# Edits at a Minibinder Interface: The YozE SAM-like Domain Protein

The target is a YozE SAM-like domain-containing protein from Bacillota, and the binder is a 94-residue minibinder.

Target sequence: MSFYDWLQEFVDVNLPIGDFAKDAKADKTFPKNVSDWKALEQYIKTVNPQNPELEIIRNVFNYYLAEKNR

Starting binder sequence: SNRERVIGALQVIKEAAILMKEGKYEEAEEKIKEAEKKIEKVEDKKQKEQLKKIVELVKKGDEKKLNKIENLIALTPDEHVENLLEELAKLGEN

Here is the predicted structure of the unmutated complex.
């Protein structure tokens, strides 16, 4: 399961992860199959250089990687 | 503080949800009882009621809802706990 597909399970919640999921859905340039934090971080800084939720997104991505591996 | 009590109850609820997903139902029952005791110490009546609803969802054992309960608790910073409770309680709506 790609990061994008996993993330979309949260699109409807009114929480920071839901806000990120909505942003990813709205951006056709989102790196849907990203598997490396540096690549995701680069994308986030490109589209929103001062994103105040960068640490939350890092924790979300690390959780996805851990869940993907079991 | 009341917030700390709510966060503590949510951590126990997360543990119960994980145990339910793993099929460890006796251990999950013990965690559910622990969560219920912590919930009784929560001062805010609205938050206490929301936590009780979330515990009932864990007891029902729907794998998709258990997964969402675990994930939302793990991924939501403490300062968003009020909205977290609202979103978790909504999982039981049809």
């Amino acid at each position: 399961m790609s990061f994008y597909d996993w993330l979309q399970e949260f699109v409807d919640v009114n929480l920071p992860i839901g806000d990120f999921a909505k942003d990813a859905k709205a951006d056709k340039t989102f790196p849907k199959n990203v598997s490396d934090w540096k690549a995701l971080e680069q994308y986030i800084k490109t589209v929103n250089p001062q994103n105040p939720e960068l640490e939350i997104i890092r924790n979300v991505f690390n959780y996805y990687l851990a869940e993907k591996n079991r | 503080s009341n917030r700390e009590r709510v966060i503590g109850a949510l951590q126990v609820i997360k543990e119960a949800a994980i145990l339910m997903k793993e099929g460890k139902y006796e251990e999950a029952e013990e965690k559910i009882k622990e969560a219920e005791k912590k919930i009784e110490k929560v001062e805010d009546k609205k938050q206490k009621e929301q936590l009780k609803k979330i515990v009932e969802l864990v007891k029902k054992g729907d794998e998709k809802k258990l997964n969402k309960i675990e994930n939302l608790i793990a991924l939501t910073p403490d300062e968003h706990v009020e909205n977290l409770l609202e979103e978790l309680a909504k999982l039981g709506e049809n």

Everything below, structures and outcomes alike, was computed; no assay has tested whether any of these designs binds.

## Round 1: Lys68 to Arg and Glu87 to Arg

Binding was evaluated for Lys68 to Arg together with Glu87 to Arg, which badly hurt predicted binding, so the starting design remained the best. On binder helix 4, Arg68 kept the hydrogen bond that Lys68 had made to the backbone of the target's Glu9. On helix 5, Glu87 had packed against the target's Val13, Asn14 and Leu15 and hydrogen-bonded to the backbone of Asn14; Arg87 kept only Val13. The lost contacts at position 87 probably mattered more than the conservative swap at 68, though the two edits were not separated.

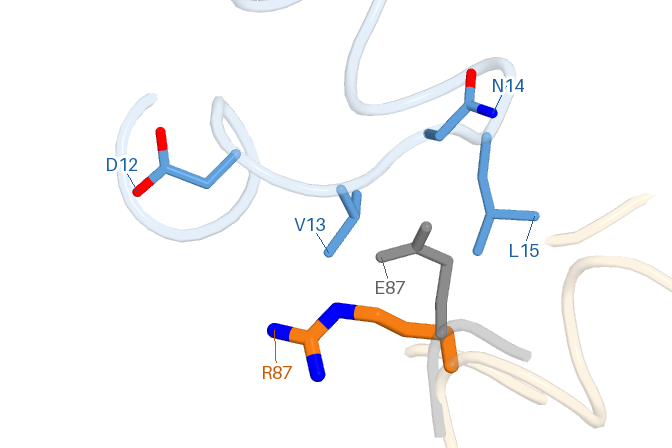
Binder Glu87 to Arg, old side chain gray and new one orange, with the target's Asp12, Val13, Asn14 and Leu15 in blue. Each close-up shows one of several predicted models, with close polar atoms joined by dashes; some don't hold up in repeat predictions, and the text doesn't count them.

## Round 2: Leu72 to Met and Leu75 to Trp

The verdict on predicted binding for Leu72 to Met and Leu75 to Trp in the binder: worsened. The best design so far stood. Both residues lie on helix 4. Leu72 had packed on the target's Phe10, Val13 and Leu15, whereas Met72 lost Phe10 and only grazed the other two. Trp75 kept Leu75's contacts with Trp6, Val60 and Tyr63 and added Phe10 and Ile17. Nearby, binder Lys68 and Glu70 lost their hydrogen bonds to Glu9 and Tyr63, while the backbone of Ala74 gained one to Asn59. The larger aromatic side chain perhaps reached more of the target at its neighbors' expense.

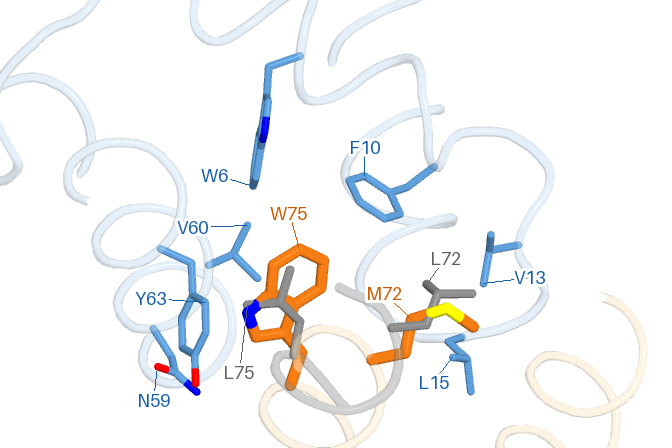
Binder Leu75 to Trp and Leu72 to Met, near the target's Trp6, Phe10, Val13, Leu15, Asn59, Val60 and Tyr63.

## Round 3: Asp44 to Lys and His80 to Tyr

The modeled complex suggests that Asp44 to Lys with His80 to Tyr, versus the best design so far, tightens binding to the target. Both edits were carried forward. Position 44 is in a loop and had no steady target contact before or after, so the model shows no direct role for it. Position 80, in another loop, packed on the target's Pro16 both as His and as Tyr. Tyrosine's larger aromatic ring may suit that proline better. Glu87 lost its hydrogen bond to Asn14 in this model, yet the prediction still improved, so that bond alone did not decide the outcome.

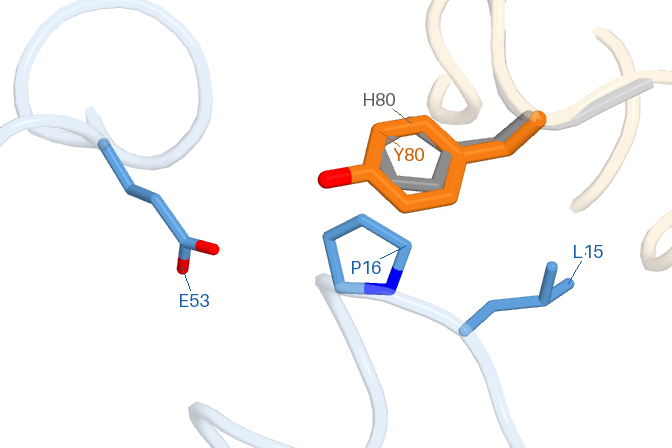
Binder His80 to Tyr, near the target's Leu15, Pro16 and Glu53.

## Round 4: Lys21 to Arg and Lys68 to Met

The interaction between the target and the variant carrying Lys21 to Arg and Lys68 to Met benefits, according to the prediction, and this variant became the best design so far. On helix 1, position 21 stayed positively charged and close to the target's Arg70, a like-charge pairing in both versions. On helix 4, Lys68 gave up its hydrogen bond to the backbone of Glu9, and Met68 packed on Phe10 instead. Binder Asn71 now hydrogen-bonded to Tyr63, a role Glu70 gave up. A nonpolar side chain is a natural partner for Phe10, which may explain part of the gain.

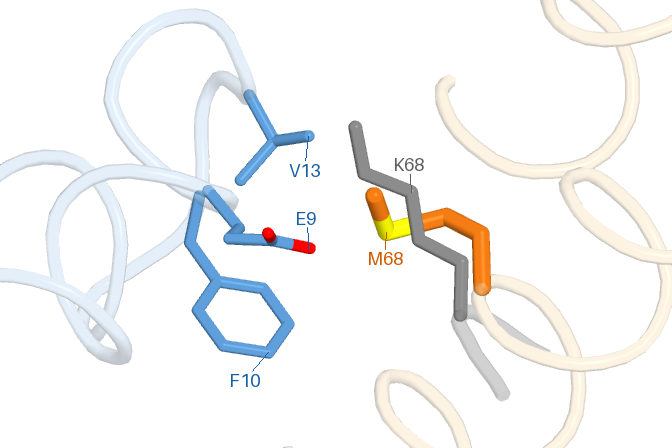
Binder Lys68 to Met, near the target's Glu9, Phe10 and Val13.

## Round 5: Glu70 to Trp and Tyr80 to Met

Should Glu70 to Trp and Tyr80 to Met be adopted, the target is predicted to be held much more weakly. Neither was kept. Glu70, on helix 4, had formed a salt bridge with the target's Arg70 despite sitting close to the like-charged Glu67. Trp70 made only slight contact with Tyr63. In the loop, Met80 still packed on Pro16. Leu75 also lost Phe10 and Ile17, and Leu84 lost Leu15. An uncharged tryptophan cannot replace the salt bridge, a likely part of the cost.

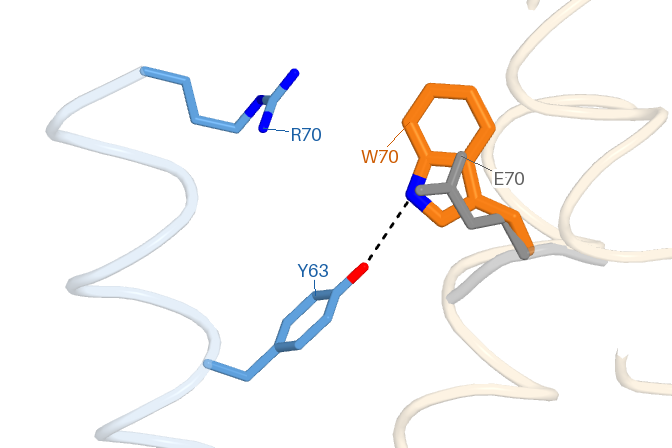
Binder Glu70 to Trp, near the target's Tyr63 and Arg70.

## Round 6: Arg21 to Trp and Thr76 to Ile

With Arg21 to Trp and Thr76 to Ile introduced, the predicted affinity of the binder for the target fell sharply, and the best design so far was unchanged. Trp21, on helix 1, had no steady target contact, where Arg21 had been near Arg70. In the loop after helix 4, Thr76 had only skimmed the target's Leu15; Ile76 packed on it fully. Yet binder Leu72 and Leu84 both lost Leu15, and Leu75 lost Ile17. The bulkier isoleucine may have displaced contacts worth more than its own.

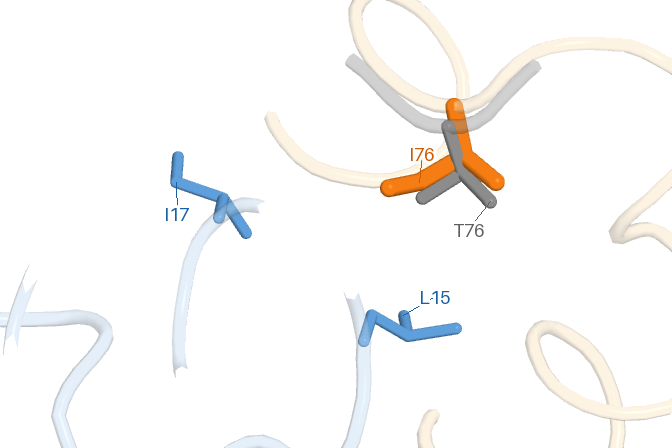
Binder Thr76 to Ile, near the target's Leu15 and Ile17.

## Round 7: Asn71 to Val and Leu84 to Met

Binding was evaluated for Asn71 to Val with Leu84 to Met, which by prediction neither helped nor hurt; the best design so far was retained. On helix 4, Val71 kept Asn71's packing on the target's Phe10 and Tyr63 but lost the hydrogen bond to Tyr63, which binder Glu70 then supplied. On helix 5, Met84 packed on Leu15 just as Leu84 had. Leu72 lost Phe10, and Leu75 exchanged Trp6 and Phe10 for Asn59. These gains and losses plausibly balanced.

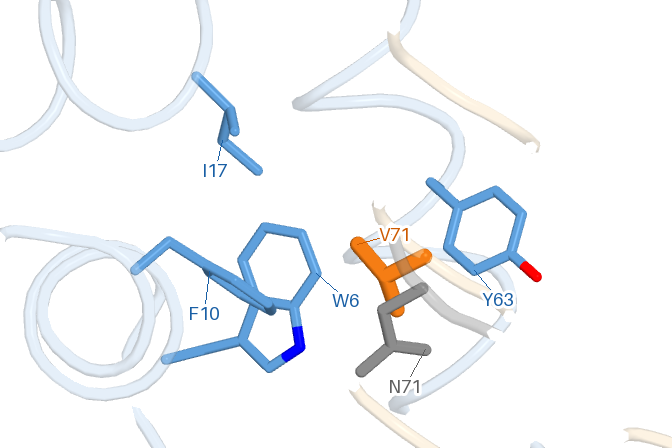
Binder Asn71 to Val, near the target's Trp6, Phe10, Ile17 and Tyr63.

## Round 8: Asn71 to Ile and Glu87 to Phe

The verdict on predicted binding for Asn71 to Ile and Glu87 to Phe in the binder: worsened. The variant was set aside. Ile71 packed on Trp6 as well as on Phe10 and Tyr63, but neighboring Leu75 lost Trp6, Phe10 and Ile17. Phe87 held only Val13, losing Asn14, Leu15 and the hydrogen bond to Asn14's backbone. As with arginine in the first round, contact at position 87 shrank to a single residue, which may account for some of the loss.

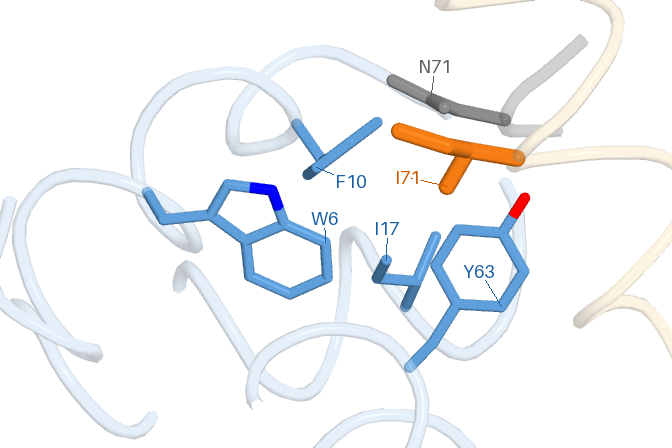
Binder Asn71 to Ile, near the target's Trp6, Phe10, Ile17 and Tyr63.

## Round 9: Met68 to Lys and Asn83 to Asp

The modeled complex suggests that Met68 to Lys with Asn83 to Asp, versus the best design so far, loosens binding to the target. The best design kept its place. Lys68 regained the hydrogen bond to the backbone of Glu9 but lost Met68's packing on Phe10. Asp83, on helix 5, touched Asn14 and Leu15 as lightly as Asn83 had. Leu72 also lost Leu15, and Leu75 lost Phe10. This fits the idea that a nonpolar residue at 68 suits Phe10, though Asp83 added a negative charge whose effect was not isolated.

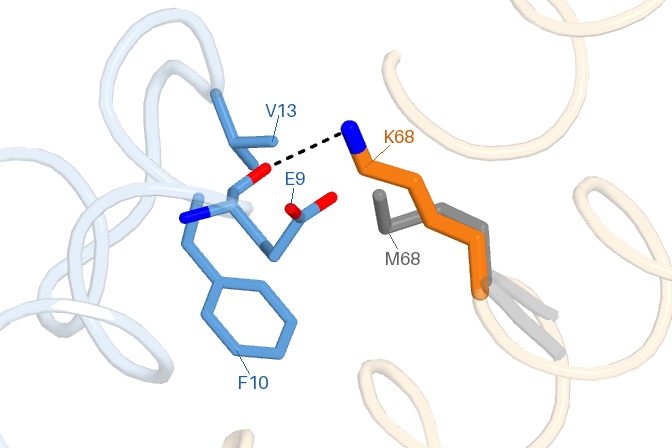
Binder Met68 to Lys, near the target's Glu9, Phe10 and Val13.

## Round 10: Thr76 to Tyr and Glu87 to Ile

The interaction between the target and the variant with Thr76 to Tyr and Glu87 to Ile suffers severely in the prediction, and the variant was dropped. The model did not settle on a trustworthy placement of this binder, so there are no new contacts to compare. What was at stake is known: Thr76's light touch on Leu15, and Glu87's packing on Val13, Asn14 and Leu15 with its hydrogen bond to Asn14. Which edit did the harm cannot be told.

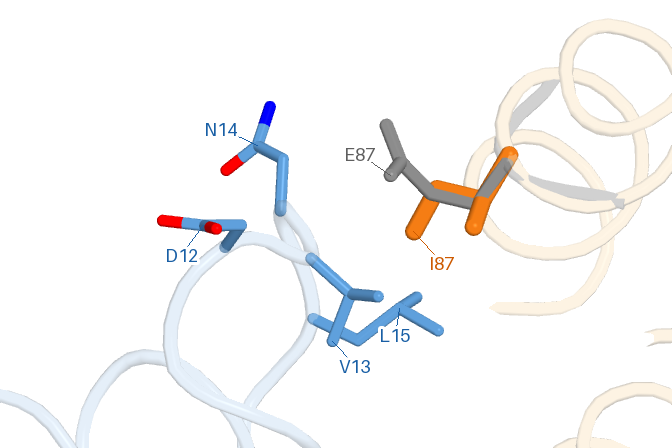
Binder Glu87 to Ile, laid onto the earlier design's pose, near the target's Asp12, Val13, Asn14 and Leu15.

## Round 11: Leu72 to Val and Tyr80 to Asp

Should Leu72 to Val and Tyr80 to Asp be adopted, the target is expected to be held far more weakly. The best design so far remained in place. The shorter Val72 only brushed Phe10 and Leu15 and lost Val13. Asp80 still packed on Pro16. New polar contacts appeared, including a salt bridge from binder Arg21 to the target's Glu67, but Leu75 lost Phe10 and Leu84 lost Leu15. The added polar contacts apparently did not make up for the lost nonpolar ones.

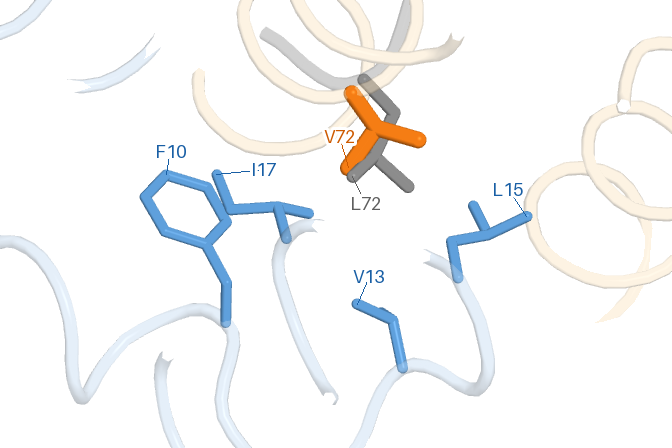
Binder Leu72 to Val, near the target's Phe10, Val13, Leu15 and Ile17.

## Round 12: Leu72 to Val and Tyr80 to Phe

With Leu72 to Val and Tyr80 to Phe introduced, the predicted affinity of the binder for the target fell, and the edits were not kept. Val72 packed on Phe10 but lost Val13 and Leu15. Phe80 stayed on Pro16. Asn71 lost its contacts with Tyr63, though Glu70 gained a hydrogen bond there. Since Val72 was common to this round and the previous one, the smaller drop here isolates position 80: phenylalanine was predicted to be less harmful than aspartate, as expected of an aromatic side chain against proline.

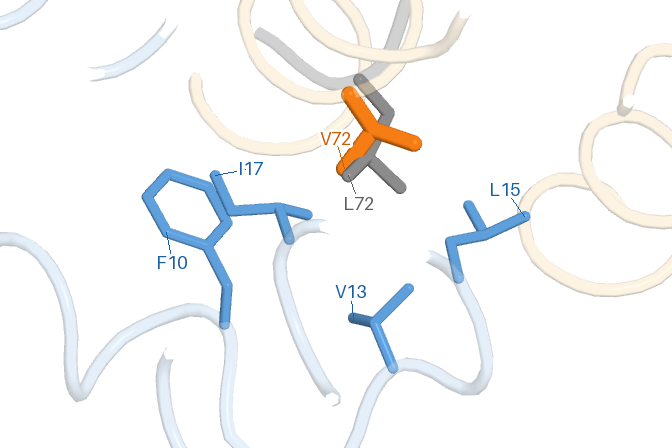
Binder Leu72 to Val, this time paired with Tyr80 to Phe, near the target's Phe10, Val13, Leu15 and Ile17.

## Round 13: Arg21 to Ile and Leu75 to Ala

Binding was evaluated for Arg21 to Ile with Leu75 to Ala, which hurt predicted binding greatly, leaving the best design so far as it was. Leu75 had packed on five target residues: Trp6, Phe10, Ile17, Val60 and Tyr63. Ala75 managed only faint contact with Ile17, Ile56 and Val60. Ile21 had no steady contact. Alanine is probably too small to fill leucine's place.

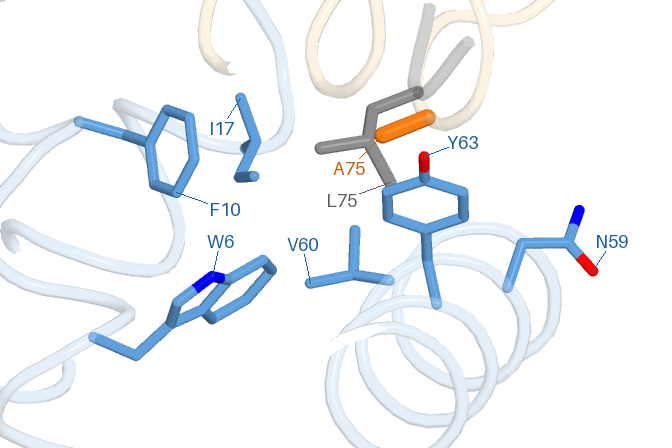
Binder Leu75 to Ala, near the target's Trp6, Phe10, Ile17, Asn59, Val60 and Tyr63.

## Round 14: Arg21 to Trp and Ala74 to Val

The verdict on predicted binding for Arg21 to Trp and Ala74 to Val in the binder: steady. The best design so far was kept. Val74, on helix 4, packed on Tyr63 as Ala74 had, and Trp21 again lacked a steady contact. Trp21 was therefore tolerated in this company, which shifts suspicion for the sixth round's large loss toward Ile76, unless Val74 offset a cost here.

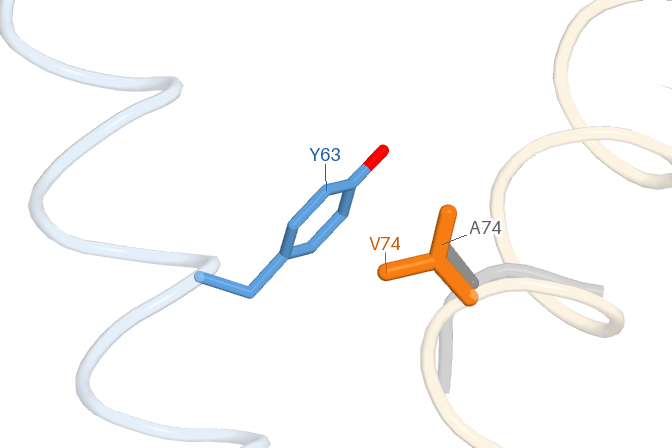
Binder Ala74 to Val, near the target's Tyr63.

## Round 15: Leu72 to Tyr and Leu84 to Ile

The modeled complex suggests that Leu72 to Tyr with Leu84 to Ile, versus the best design so far, loosens binding to the target. Neither edit was adopted. Tyr72 packed on the same Phe10, Val13 and Leu15 as Leu72, but Ile84 only grazed Leu15. Met68 lost Phe10, and Asn71 lost Tyr63. The bulkier tyrosine may have disturbed its helix 4 neighbors.

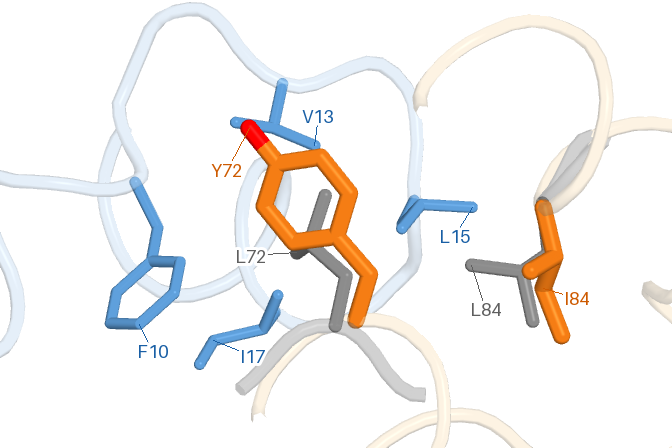
Binder Leu72 to Tyr and Leu84 to Ile, near the target's Phe10, Val13, Leu15 and Ile17.

## Round 16: Leu84 to Ile and Glu87 to Trp

The interaction between the target and the variant with Leu84 to Ile and Glu87 to Trp suffers heavily, by prediction, and the best design so far stayed. Ile84 again made weak contact with Leu15. Trp87 kept Val13 but lost Asn14, Leu15 and the hydrogen bond. Thr76 and Asn83 moved onto Leu15, while Glu70 lost its salt bridge with Arg70. Once more, a large replacement at 87 covered less of the target than glutamate did.

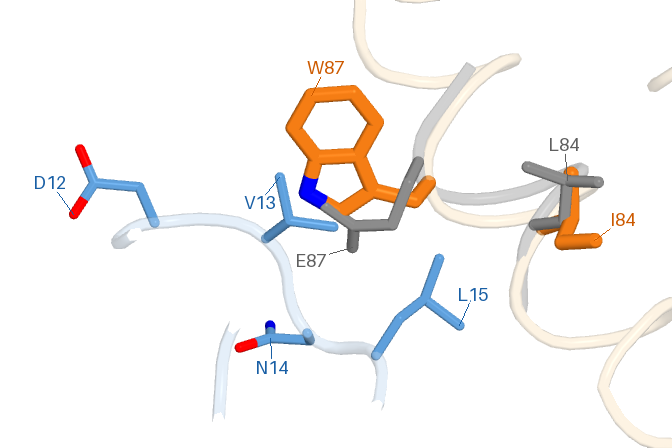
Binder Glu87 to Trp and Leu84 to Ile, near the target's Asp12, Val13, Asn14 and Leu15.

## Round 17: Asn71 to Ala and Asn83 to Thr

Should Asn71 to Ala and Asn83 to Thr be adopted, the target is predicted to be held more tightly. Both were carried forward. Ala71 still packed on Phe10 and Tyr63, and Glu70 took over the hydrogen bond to Tyr63 that Asn71 had made. Thr83 packed on Leu15, where Asn83 had barely reached. Leu75 gained Asn59 but lost Trp6 and Phe10, and Leu72 lost Leu15. A small nonpolar residue at 71 may suit this crowded, largely aromatic patch, but the share due to Thr83 is unknown.

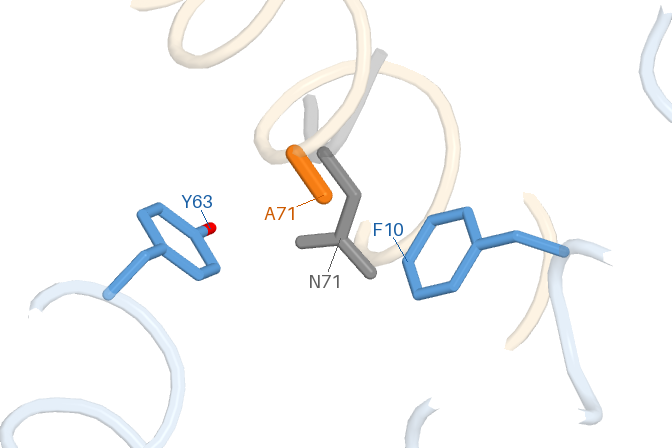
Binder Asn71 to Ala, near the target's Phe10 and Tyr63.

## The final design

The variant from the seventeenth round was the overall best, predicted to bind far better than the start. It carries Lys21 to Arg, Asp44 to Lys, Lys68 to Met, Asn71 to Ala, His80 to Tyr and Asn83 to Thr.

Final binder sequence: SNRERVIGALQVIKEAAILMREGKYEEAEEKIKEAEKKIEKVEKKKQKEQLKKIVELVKKGDEKKLNMIEALIALTPDEYVETLLEELAKLGEN

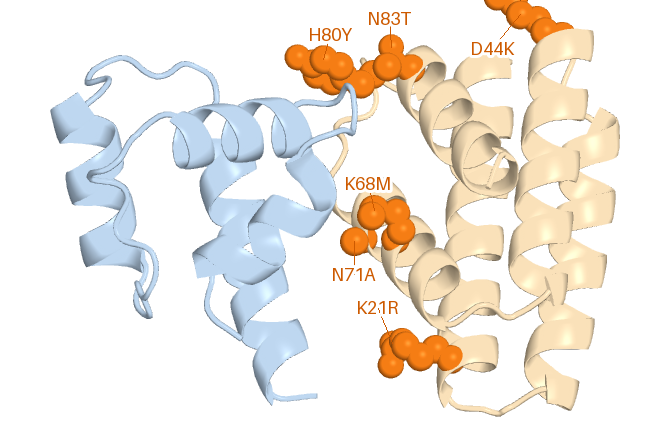
The whole final complex, target pale blue and binder pale orange, with the side chains that differ from the start as orange spheres.

## What this target wants from a binder

The predictions favor a mostly nonpolar helix 4 against the target's Phe10, Val60 and Tyr63. Leucine is favored at 72 and 75: every replacement tried there accompanied a loss, although always beside another edit. Methionine looks better than lysine at 68, and a small residue is favored at 71, where alanine came with a gain, valine with no change and isoleucine with a loss. Position 74 accepted alanine or valine.

Among these nonpolar contacts, Glu70 is worth keeping for its links to Tyr63 and Arg70. Glu87 also merits protection: arginine, phenylalanine, isoleucine and tryptophan all came with losses. At 80, an aromatic residue against Pro16 is favored, tyrosine above all, and aspartate is best avoided. Near Leu15, threonine at 83 came with a gain, and leucine or methionine at 84 seems safer than isoleucine. Bulk at 76 is a risk.

The broader lesson is that a new contact has value only if its neighbors keep theirs. Several edits gained a contact and were still predicted to bind less well.